Biochemist: What makes this site awkward is its mixture. A nonpolar patch lies beside positively charged side chains, with loop backbone exposed nearby. A binder has to cover the first, answer the second and pair with the third. The target is the serine/threonine-protein kinase PLK4 from Drosophila melanogaster, possibly just one domain of it, and the binder is a nanobody. Both are numbered sequentially along the chains shown.

Target sequence: GPMGQNIPIKRINVPEIGIATELSHGVVQVQFYDGSVVSVIPSMQGGGITYTQPNGTSTHFGKGDDLPFPVRDRVGQIPNIQLKLKTAPLLGS

Starting binder, our first baseline: EVQLQESGGGLVQAGGSLRLSCAASGRTDIITSVGWFRQAPGKEREFVAEILLFVDSTYYADSVKGRFTISRDNAKNTVYLQMNSLKPEDTAVYYCAAKVLGGNDYDYWGQGTQVTVSS

Computed backbone of the complex, before any changes:
């Protein structure tokens, strides 16, 4: 069944930023208005983040990596987005 | 609230090294980022480095890349700035600062520690 898959369990619109989605295994994805995506990987799954450009090119940034400014700007917004996701209802509830 | 205290400043010859510490206390559970800033006399405060605590990712001003390293010790609620290959232009008061959940700005600041680099 779908409980073994990494499926969306929460989704919110974040004004002026984009759409944030929490997946069932704890990954948080934020799709920004420009089409870029930041995926936050839980520490139990290796940690770090993946940045996907609008053209589909992905780069992974691990612990201690220096972030380019556009990535750093987007990643810096994640803790507040995660706080908003905490109170969001589960999808299909 | 959050309190921050810098230490490790001092007088050092050009080419030398110093390590600054930023000890956090109070509501440390809500800190999301720690940054280092510096201010020379008569100049505006400038960004030096930051660490985003939830991923330990870092960002540096161009003027310090390759010479300075920001890091943290999870057990001690302490962030470090290792400063190598110091130059006279690095002379300033160094401040650590913190962002917290719910905010977008560095709202909490230490009192500063003086770094003086002699030629």
């Amino acid at each position: 069944g779908p409980m073994g898959q990494n499926i969306p369990i929460k989704r919110i619109n974040v004004p002026e930023i984009g759409i944030a989605t929490e997946l069932s295994h704890g990954v948080v994805q934020v799709q920004f208005y420009d089409g870029s995506v930041v995926s936050v990987i839980p520490s139990m799954q290796g940690g770090g983040i993946t940045y996907t450009q609008p053209n589909g090119t992905s780069t992974h940034f691990g612990k201690g990596d220096d972030l380019p400014f556009p990535v750093r700007d987007r990643v810096g917004q994640i803790p507040n987005i995660q706080l908003k996701l905490k109170t969001a209802p589960l999808l299909g509830s | 609230e959050v309190q921050l205290q810098e230490s490790g400043g001092g007088l050092v010859q050009a080419g030398g090294s110093l390590r600054l510490s930023c000890a956090a206390s109070g509501r440390t559970d809500i800190i999301t980022s720690v940054g280092w800033f510096r201010q020379a006399p008569g100049k505006e405060r400038e960004f030096v480095a930051e660490i985003l605590l939830f991923v330990d990712s870092t960002y540096y001003a161009d003027s310090v890349k390759g010479r300075f390293t920001i890091s943290r010790d999870n057990a001690k609620n302490t962030v470090y700035l290792q400063m190598n290959s110091l130059k006279p232009e690095d002379t300033a008061v160094y401040y650590c600062a913190a962002k917290v959940l719910g905010g977008n700005d560095y709202d909490y600041w230490g009192q500063g520690t003086q770094v003086t680099v002699s030629s």

Structural biologist: One caution applies throughout. The structures are models, and every effect on binding we discuss comes from a computed interface score, not from an experiment.

Biochemist: Start with a double variant, F to Y at position 54 and L to F at position 101. In the baseline, F54 in CDR2 packs against the target's V40, I78 and P79, while L101 in CDR3 rests on P79. Is this pair predicted to impair binding to PLK4?

Structural biologist: Yes, binding is predicted to be badly impaired, so the baseline stays. The model can't place this variant reliably, so its new contacts can't be read. Perhaps the added hydroxyl at 54 suits a nonpolar pocket poorly, but the two swaps aren't separated.

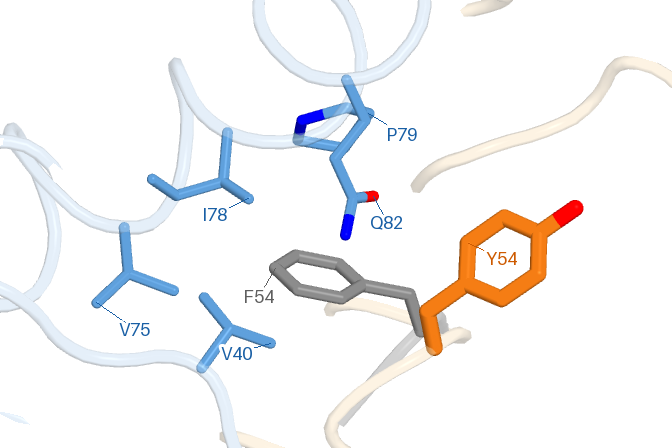
Close-up of F54Y laid onto the earlier design's pose, with the old side chain gray, the new one orange and the target's V40, V75, I78, P79 and Q82 blue. Throughout, dashed lines are the polar contacts of just the one model drawn; some don't hold up in repeat predictions, and the text doesn't count them.

Biochemist: Next, a single swap, S to R at position 57. S57 is a small CDR2 residue sitting against the target's L67. Does arginine render the binder less effective, by prediction?

Structural biologist: Yes, much less effective, and the baseline is unchanged. Again there is no trustworthy pose. Arginine is long and positively charged, and the target already has R72 and K63 in this area, so crowding or charge repulsion is a reasonable suspicion.

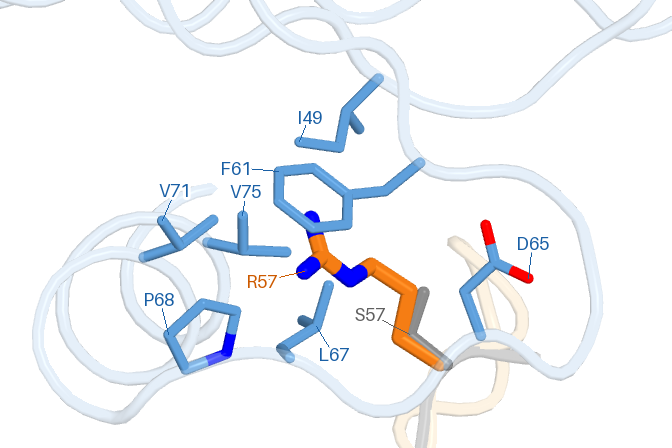
Close-up of S57R laid onto the earlier design's pose, with the target's I49, F61, D65, L67, P68, V71 and V75.

Biochemist: Now E to K at position 50, together with K to S at position 99. E50, in CDR2, packs on the target's R72 and forms a salt bridge with it. K99, in CDR3, has no lasting target contact. Could the pair give a tighter predicted hold?

Structural biologist: No, a far looser hold is predicted, and we keep the baseline. The bound arrangement can't be modelled with confidence. The likely reason is charge: lysine would put a positive group where a negative one had been answering R72.

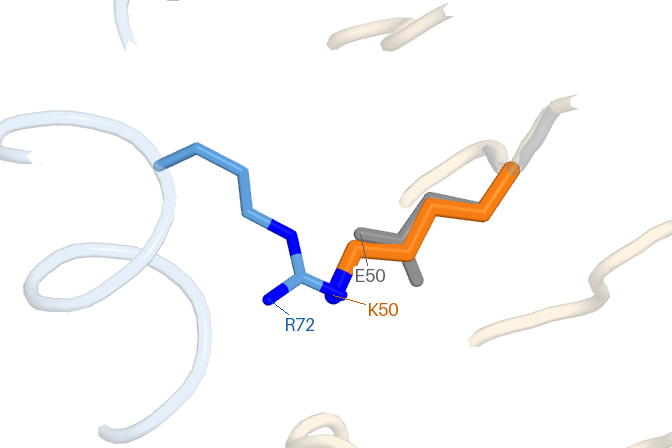
Close-up of E50K laid onto the earlier design's pose, with the target's R72.

Biochemist: Take T to K at position 58 with G to L at position 103. T58 pairs backbone to backbone with the target's D65 and L67, and the backbone of G103 hydrogen-bonds to N80. Is binding expected to suffer?

Structural biologist: Yes, severely, so this variant isn't carried forward. Its pose is unreliable too. Both original contacts run through the binder's backbone, which the new side chains don't remove in principle, so the contacts don't explain the loss.

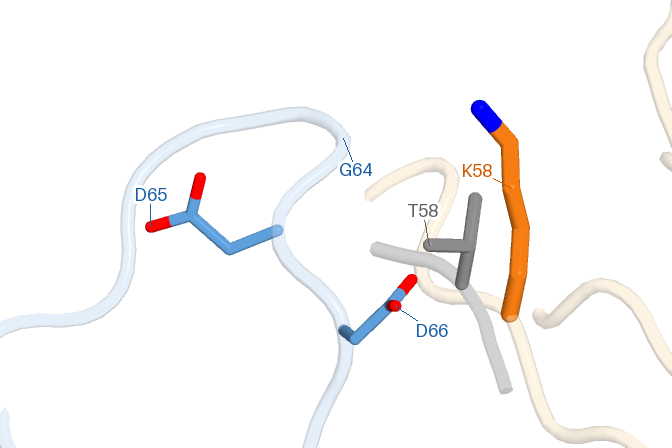
Close-up of T58K, with the target's G64, D65 and D66.

Biochemist: Back to F54 and L101, this time with F to S at position 54 and L to R at position 101. The old residues still cover V40, I78 and P79, with P79 shared between them. Is the binder predicted to be less effective?

Structural biologist: Yes, far less effective, and the baseline holds. The model finds no dependable placement. The swaps put a small polar side chain and a charged one against a nonpolar patch, which probably costs much of the greasy contact.

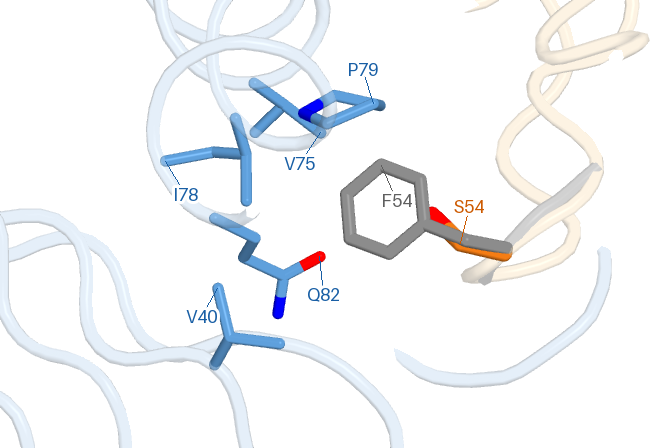
Close-up of F54S laid onto the earlier design's pose, with the target's V40, V75, I78, P79 and Q82.

Biochemist: What about L to Y at position 52 plus K to Y at position 99? L52, in CDR2, packs on the target's V75, and K99 still makes no steady contact. Could two tyrosines tighten the modelled hold?

Structural biologist: No, the predicted hold is much looser, and the baseline remains. With no confident placement, we can't see what either tyrosine does. Y52 is bulkier and more polar than leucine, which may not suit V75, but Y99 could equally be at fault.

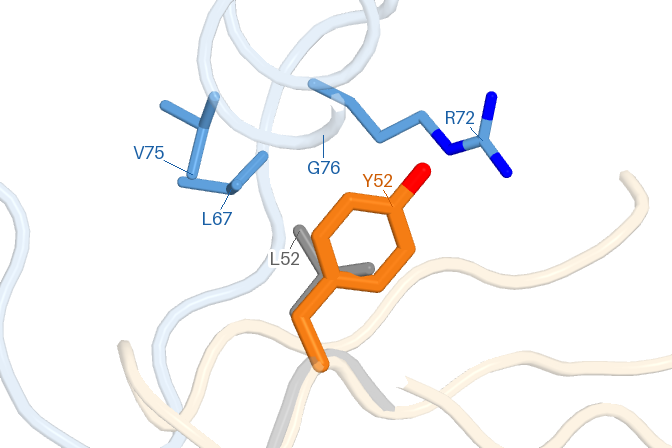
Close-up of L52Y laid onto the earlier design's pose, with the target's L67, R72, V75 and G76.

Biochemist: Then L to M at position 52 with D to K at position 56. L52 covers V75, and D56, also in CDR2, lies against the target's K63. Is this variant predicted to bind worse?

Structural biologist: Yes, by a wide margin, so we stay with the baseline. The pose is too uncertain to interpret. Methionine is still nonpolar, whereas K56 would set a positive charge near K63, so I suspect the lysine, without proof.

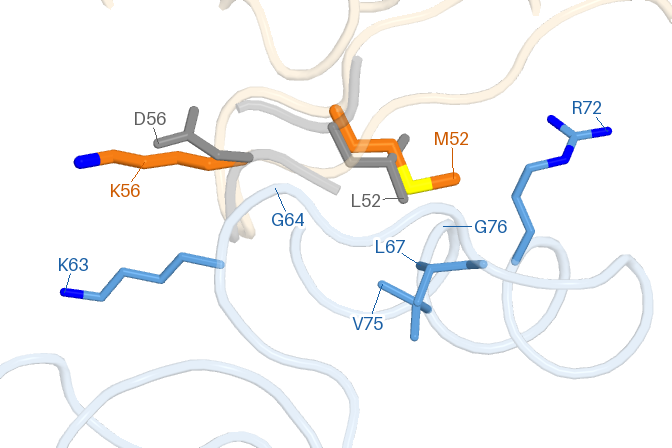
Close-up of L52M and D56K, with the target's K63, G64, L67, R72, V75 and G76.

Biochemist: Here is L101 by itself: L to Q at position 101, where leucine rests on P79. Does the prediction make the binder less effective?

Structural biologist: Yes, plainly less effective, though the drop is smaller than those so far. The baseline stays. There is no reliable pose here either, but glutamine is polar and a poorer partner for proline than leucine is, which fits the loss.

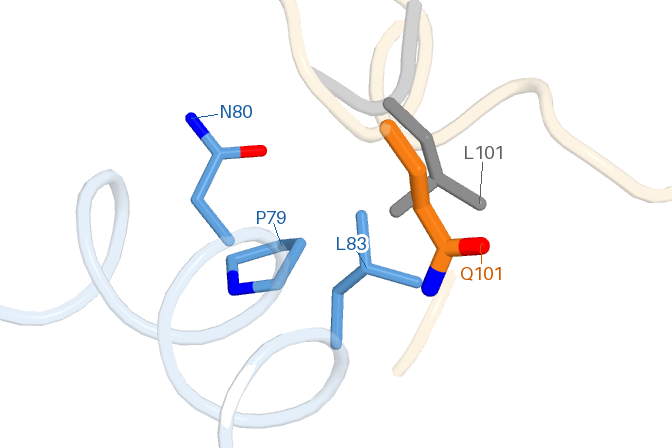
Close-up of L101Q, with the target's P79, N80 and L83.

Biochemist: Consider L to I at position 52 with F to G at position 54. Together the originals cover V75, V40, I78 and P79. Could this pair hold the target more tightly, on the model's reckoning?

Structural biologist: No, the hold is predicted to be far looser, and the baseline stands. The complex isn't placed convincingly. Isoleucine keeps a nonpolar side chain, but glycine removes the one at 54 altogether, so lost hydrophobic cover is the likelier cause.

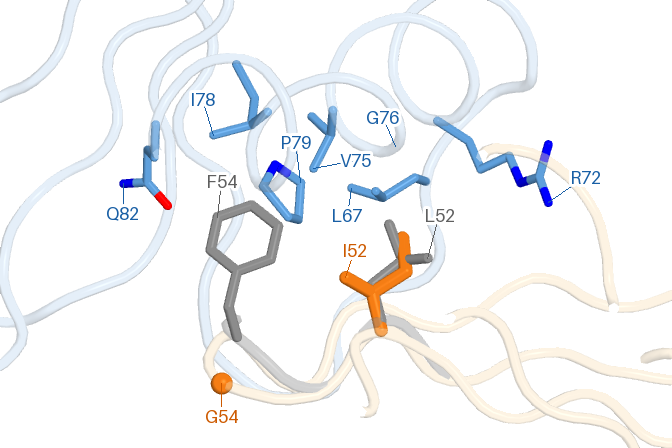
Close-up of L52I and F54G laid onto the earlier design's pose, with the target's L67, R72, V75, G76, I78, P79 and Q82.

Biochemist: A milder change at 54, then: F to L, alongside K to F at position 99. F54 touches V40, I78 and P79, while K99 touches nothing steadily. Is binding predicted to be impaired?

Structural biologist: Yes, heavily, so neither swap is kept. The model offers no firm pose. Leucine is greasy but smaller than phenylalanine and not aromatic, so it may fill the patch less well. F99 may also contribute.

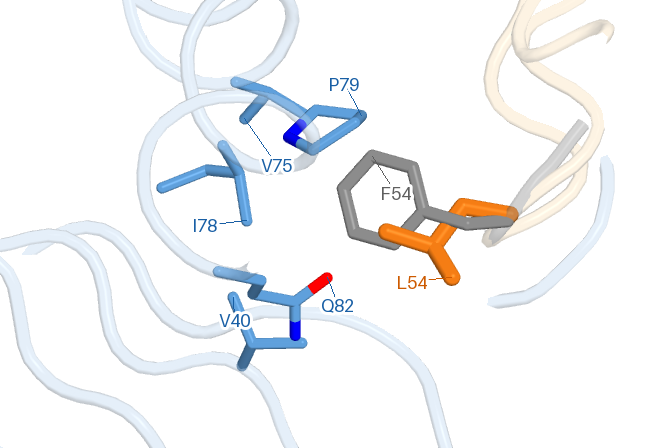
Close-up of F54L laid onto the earlier design's pose, with the target's V40, V75, I78, P79 and Q82.

Biochemist: Now L to M at position 52 returns, this time with D to A at position 107. L52 packs on V75, and D107, in CDR3, has no steady target contact. Is the binder expected to become less effective?

Structural biologist: No, it is predicted to be more effective, by a clear step. This variant becomes the baseline, carrying M52 and A107. M52 now reaches the target's R72 and G76 as well as V75, and S57 gains a hydrogen bond to R72, though Y59 loses its packing on F69. A107 still touches nothing. Wider nonpolar contact from methionine may help, but the pair can't be divided.

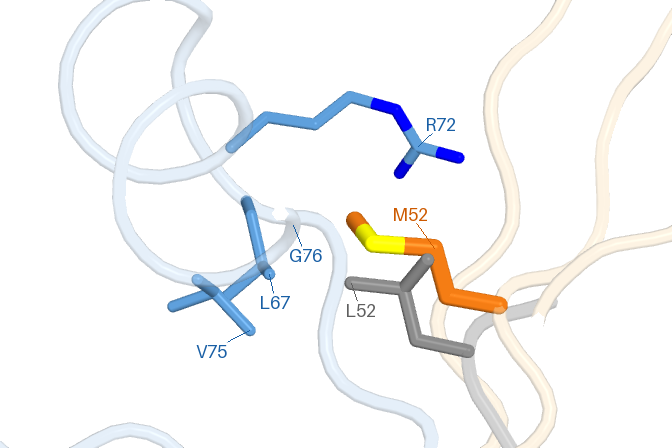
Close-up of L52M, with the target's L67, R72, V75 and G76.

Biochemist: From that new baseline, try V to Y at position 55. V55, in CDR2, packs on V75 and pairs through its backbone with the target's G64. Could tyrosine tighten the predicted grip?

Structural biologist: No, the grip is predicted to be plainly looser, so V55 stays. Y55 actually gains contacts: it packs on G47, G48 and I49, hydrogen-bonds to the backbone of I41 and G48, and keeps the G64 pairing. But F54 loses P79, and S57 loses its bond to R72. Perhaps the larger side chain disturbs its neighbors.

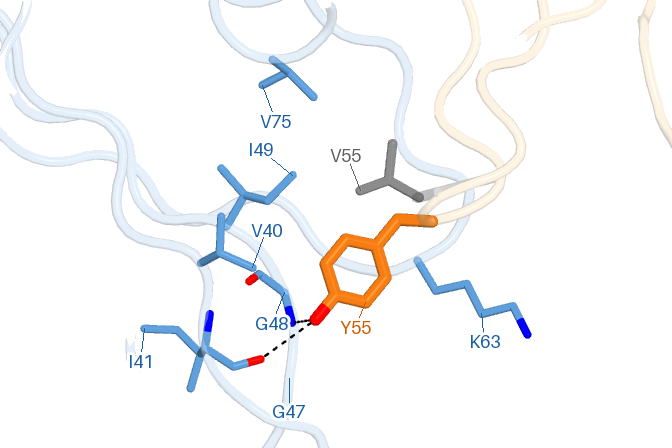
Close-up of V55Y, with the target's V40, I41, G47, G48, I49, K63 and V75.

Biochemist: Y to F at position 59 removes only a hydroxyl. Y59, at the end of CDR2, packs on the target's R72. Does the swap impair predicted binding?

Structural biologist: No; binding is predicted to stay about the same, and the baseline is kept. F59 packs on both F69 and R72, while S57 loses its hydrogen bond to R72. The aromatic ring seems to matter more here than the hydroxyl.

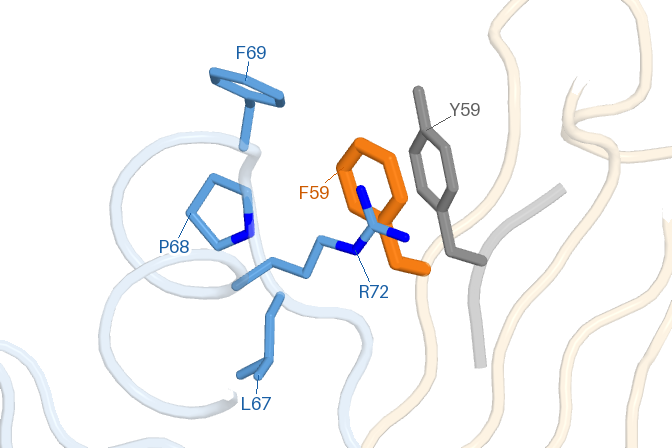
Close-up of Y59F, with the target's L67, P68, F69 and R72.

Biochemist: Now S to R at position 57 with Y to M at position 59. In this baseline S57 packs on L67, and its side chain hydrogen-bonds to R72 and to the backbone of D65. Y59 packs on R72. Is the variant predicted to be less effective?

Structural biologist: Yes, drastically less, and the baseline doesn't move. No pose can be trusted. R57 again brings a large positive group toward R72, and M59 gives up the aromatic ring. Either could be responsible.

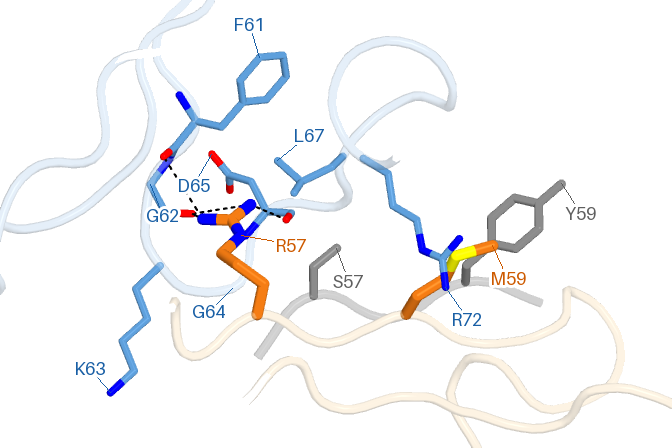
Close-up of S57R and Y59M, with the target's F61, G62, K63, G64, D65, L67 and R72.

Biochemist: Go smaller at 57 instead: S to A, with N to A at position 104. S57 has the contacts just described, and N104, in CDR3, only grazes Q77 and N80. Could this pair hold PLK4 more tightly in the model?

Structural biologist: Yes, a plainly tighter hold is predicted, so A57 and A104 join the baseline. A57 still packs on L67 but gives up the serine's hydrogen bonds, and A104 touches nothing steadily. Meanwhile M52 gains L67, and V55 gains G48 and G62. Small, nonpolar alanine may suit L67 better than serine, though the two swaps share any credit.

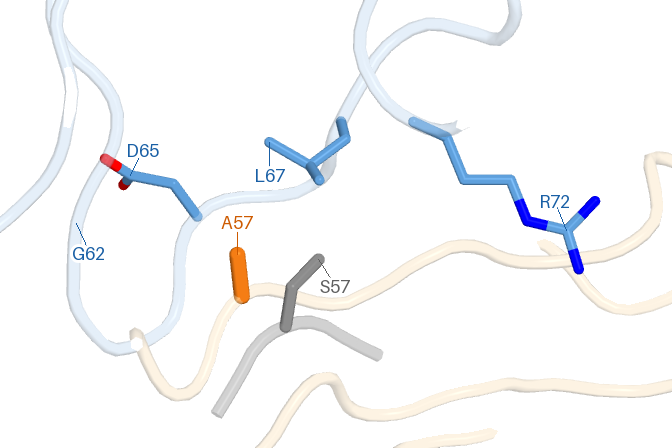
Close-up of S57A, with the target's G62, D65, L67 and R72.

Biochemist: With that baseline, make Y to W at position 59. Y59 now packs on P68, F69 and R72. Does the larger aromatic impair predicted binding?

Structural biologist: Yes, very strongly, so Y59 remains. W59 keeps R72 but loses P68 and F69, and V55 loses contacts with G48, G62 and K63. A new salt bridge between the binder's K65 and the target's D66 doesn't make up for it. Tryptophan is probably too large for this spot.

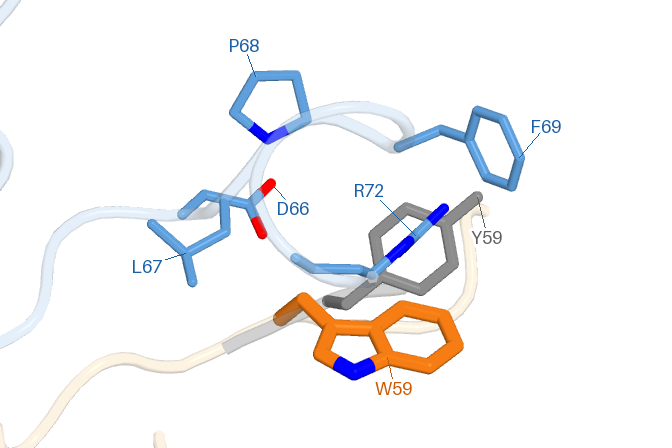
Close-up of Y59W, with the target's D66, L67, P68, F69 and R72.

Biochemist: Try E to G at position 50 with D to W at position 56. E50 holds its salt bridge with R72. D56 packs on K63 and pairs through its backbone with G64. Is a less effective binder predicted?

Structural biologist: Yes, much less effective, and the baseline is retained. The model can't settle on a pose. Both swaps remove a negative charge facing a positive target residue, the simplest explanation, though it doesn't say which loss matters more.

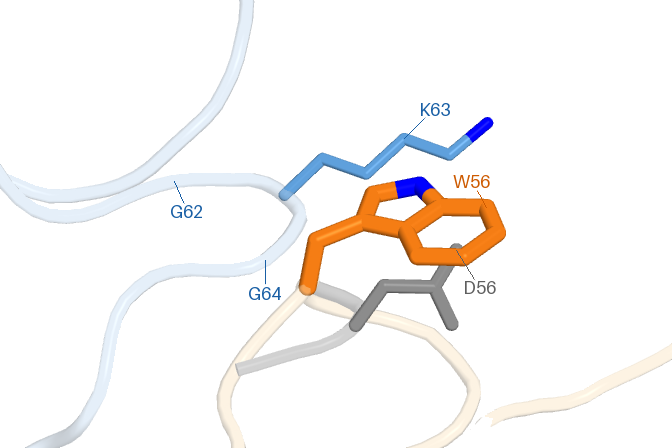
Close-up of D56W laid onto the earlier design's pose, with the target's G62, K63 and G64.

Biochemist: Position 52 once more, now M to F by itself. M52 packs on L67, R72, V75 and G76. Could phenylalanine give a tighter predicted hold?

Structural biologist: Yes, a far tighter one, and F52 enters the baseline. It touches the same four target residues, while F54 gains V40. The contact list barely changes, so it doesn't account for the size of the gain. A nonpolar aromatic ring may simply cover this surface better.

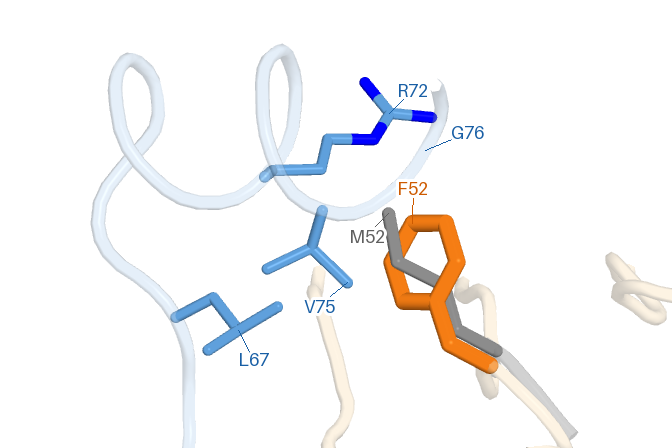
Close-up of M52F, with the target's L67, R72, V75 and G76.

Biochemist: On that baseline, combine V to I at position 55 with G to T at position 103. V55 packs on G48 and pairs by backbone with K63, and the backbone of G103 hydrogen-bonds to N80. Is predicted binding impaired?

Structural biologist: No; it is predicted to be left about where it was, so the baseline stays. I55 adds I49 and V75 and keeps the K63 pairing, and T103 keeps its bond to N80, but F54 loses I49. Gains and losses may roughly cancel.

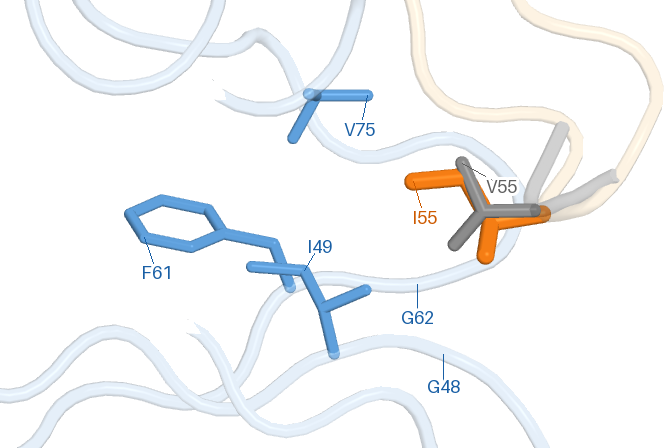
Close-up of V55I, with the target's G48, I49, F61, G62 and V75.

Biochemist: So which design finishes on top?

Structural biologist: The baseline with F52, A57, A104 and A107, predicted to bind far better than the starting binder.

Final binder: EVQLQESGGGLVQAGGSLRLSCAASGRTDIITSVGWFRQAPGKEREFVAEIFLFVDATYYADSVKGRFTISRDNAKNTVYLQMNSLKPEDTAVYYCAAKVLGGADYAYWGQGTQVTVSS

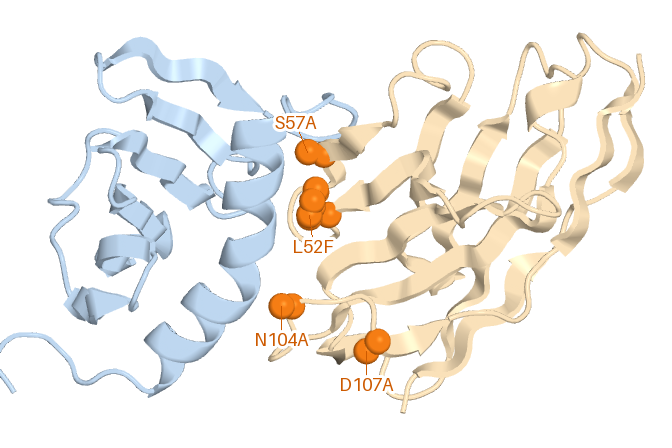
The whole final complex, with the target pale blue, the binder pale orange and the side chains that differ from the start shown as orange spheres.

Biochemist: What does this target want from a binder, then?

Structural biologist: The predictions favor a nonpolar CDR2 core. At 52 they favor phenylalanine over methionine against L67, R72, V75 and G76. At 54 they favor keeping phenylalanine on V40, I78 and P79, since variants with Y, S, L or G there all fare far worse, though each carries a second swap. At 101, leucine suits P79, and glutamine alone is a plain loss.

Biochemist: And the charged and tighter spots?

Structural biologist: Keep acids at 50 and 56, facing R72 and K63. Replacing them goes badly every time, though always in company. At 57, stay small: arginine alone is a large loss, while alanine does well alongside A104. At 59, tyrosine and phenylalanine are about equal, but tryptophan is far worse. At 55, valine is favored over tyrosine, and isoleucine appears tolerated.

Biochemist: That leaves the backbone contacts.

Structural biologist: T58 pairs with D65 and L67, and G102 and G103 bond to N80. Threonine at 103 seems acceptable, while T58K with G103L fails for reasons the contacts don't show. Above all, the predictions advise against adding positive charge near R72 and K63, or polar groups over the nonpolar patch.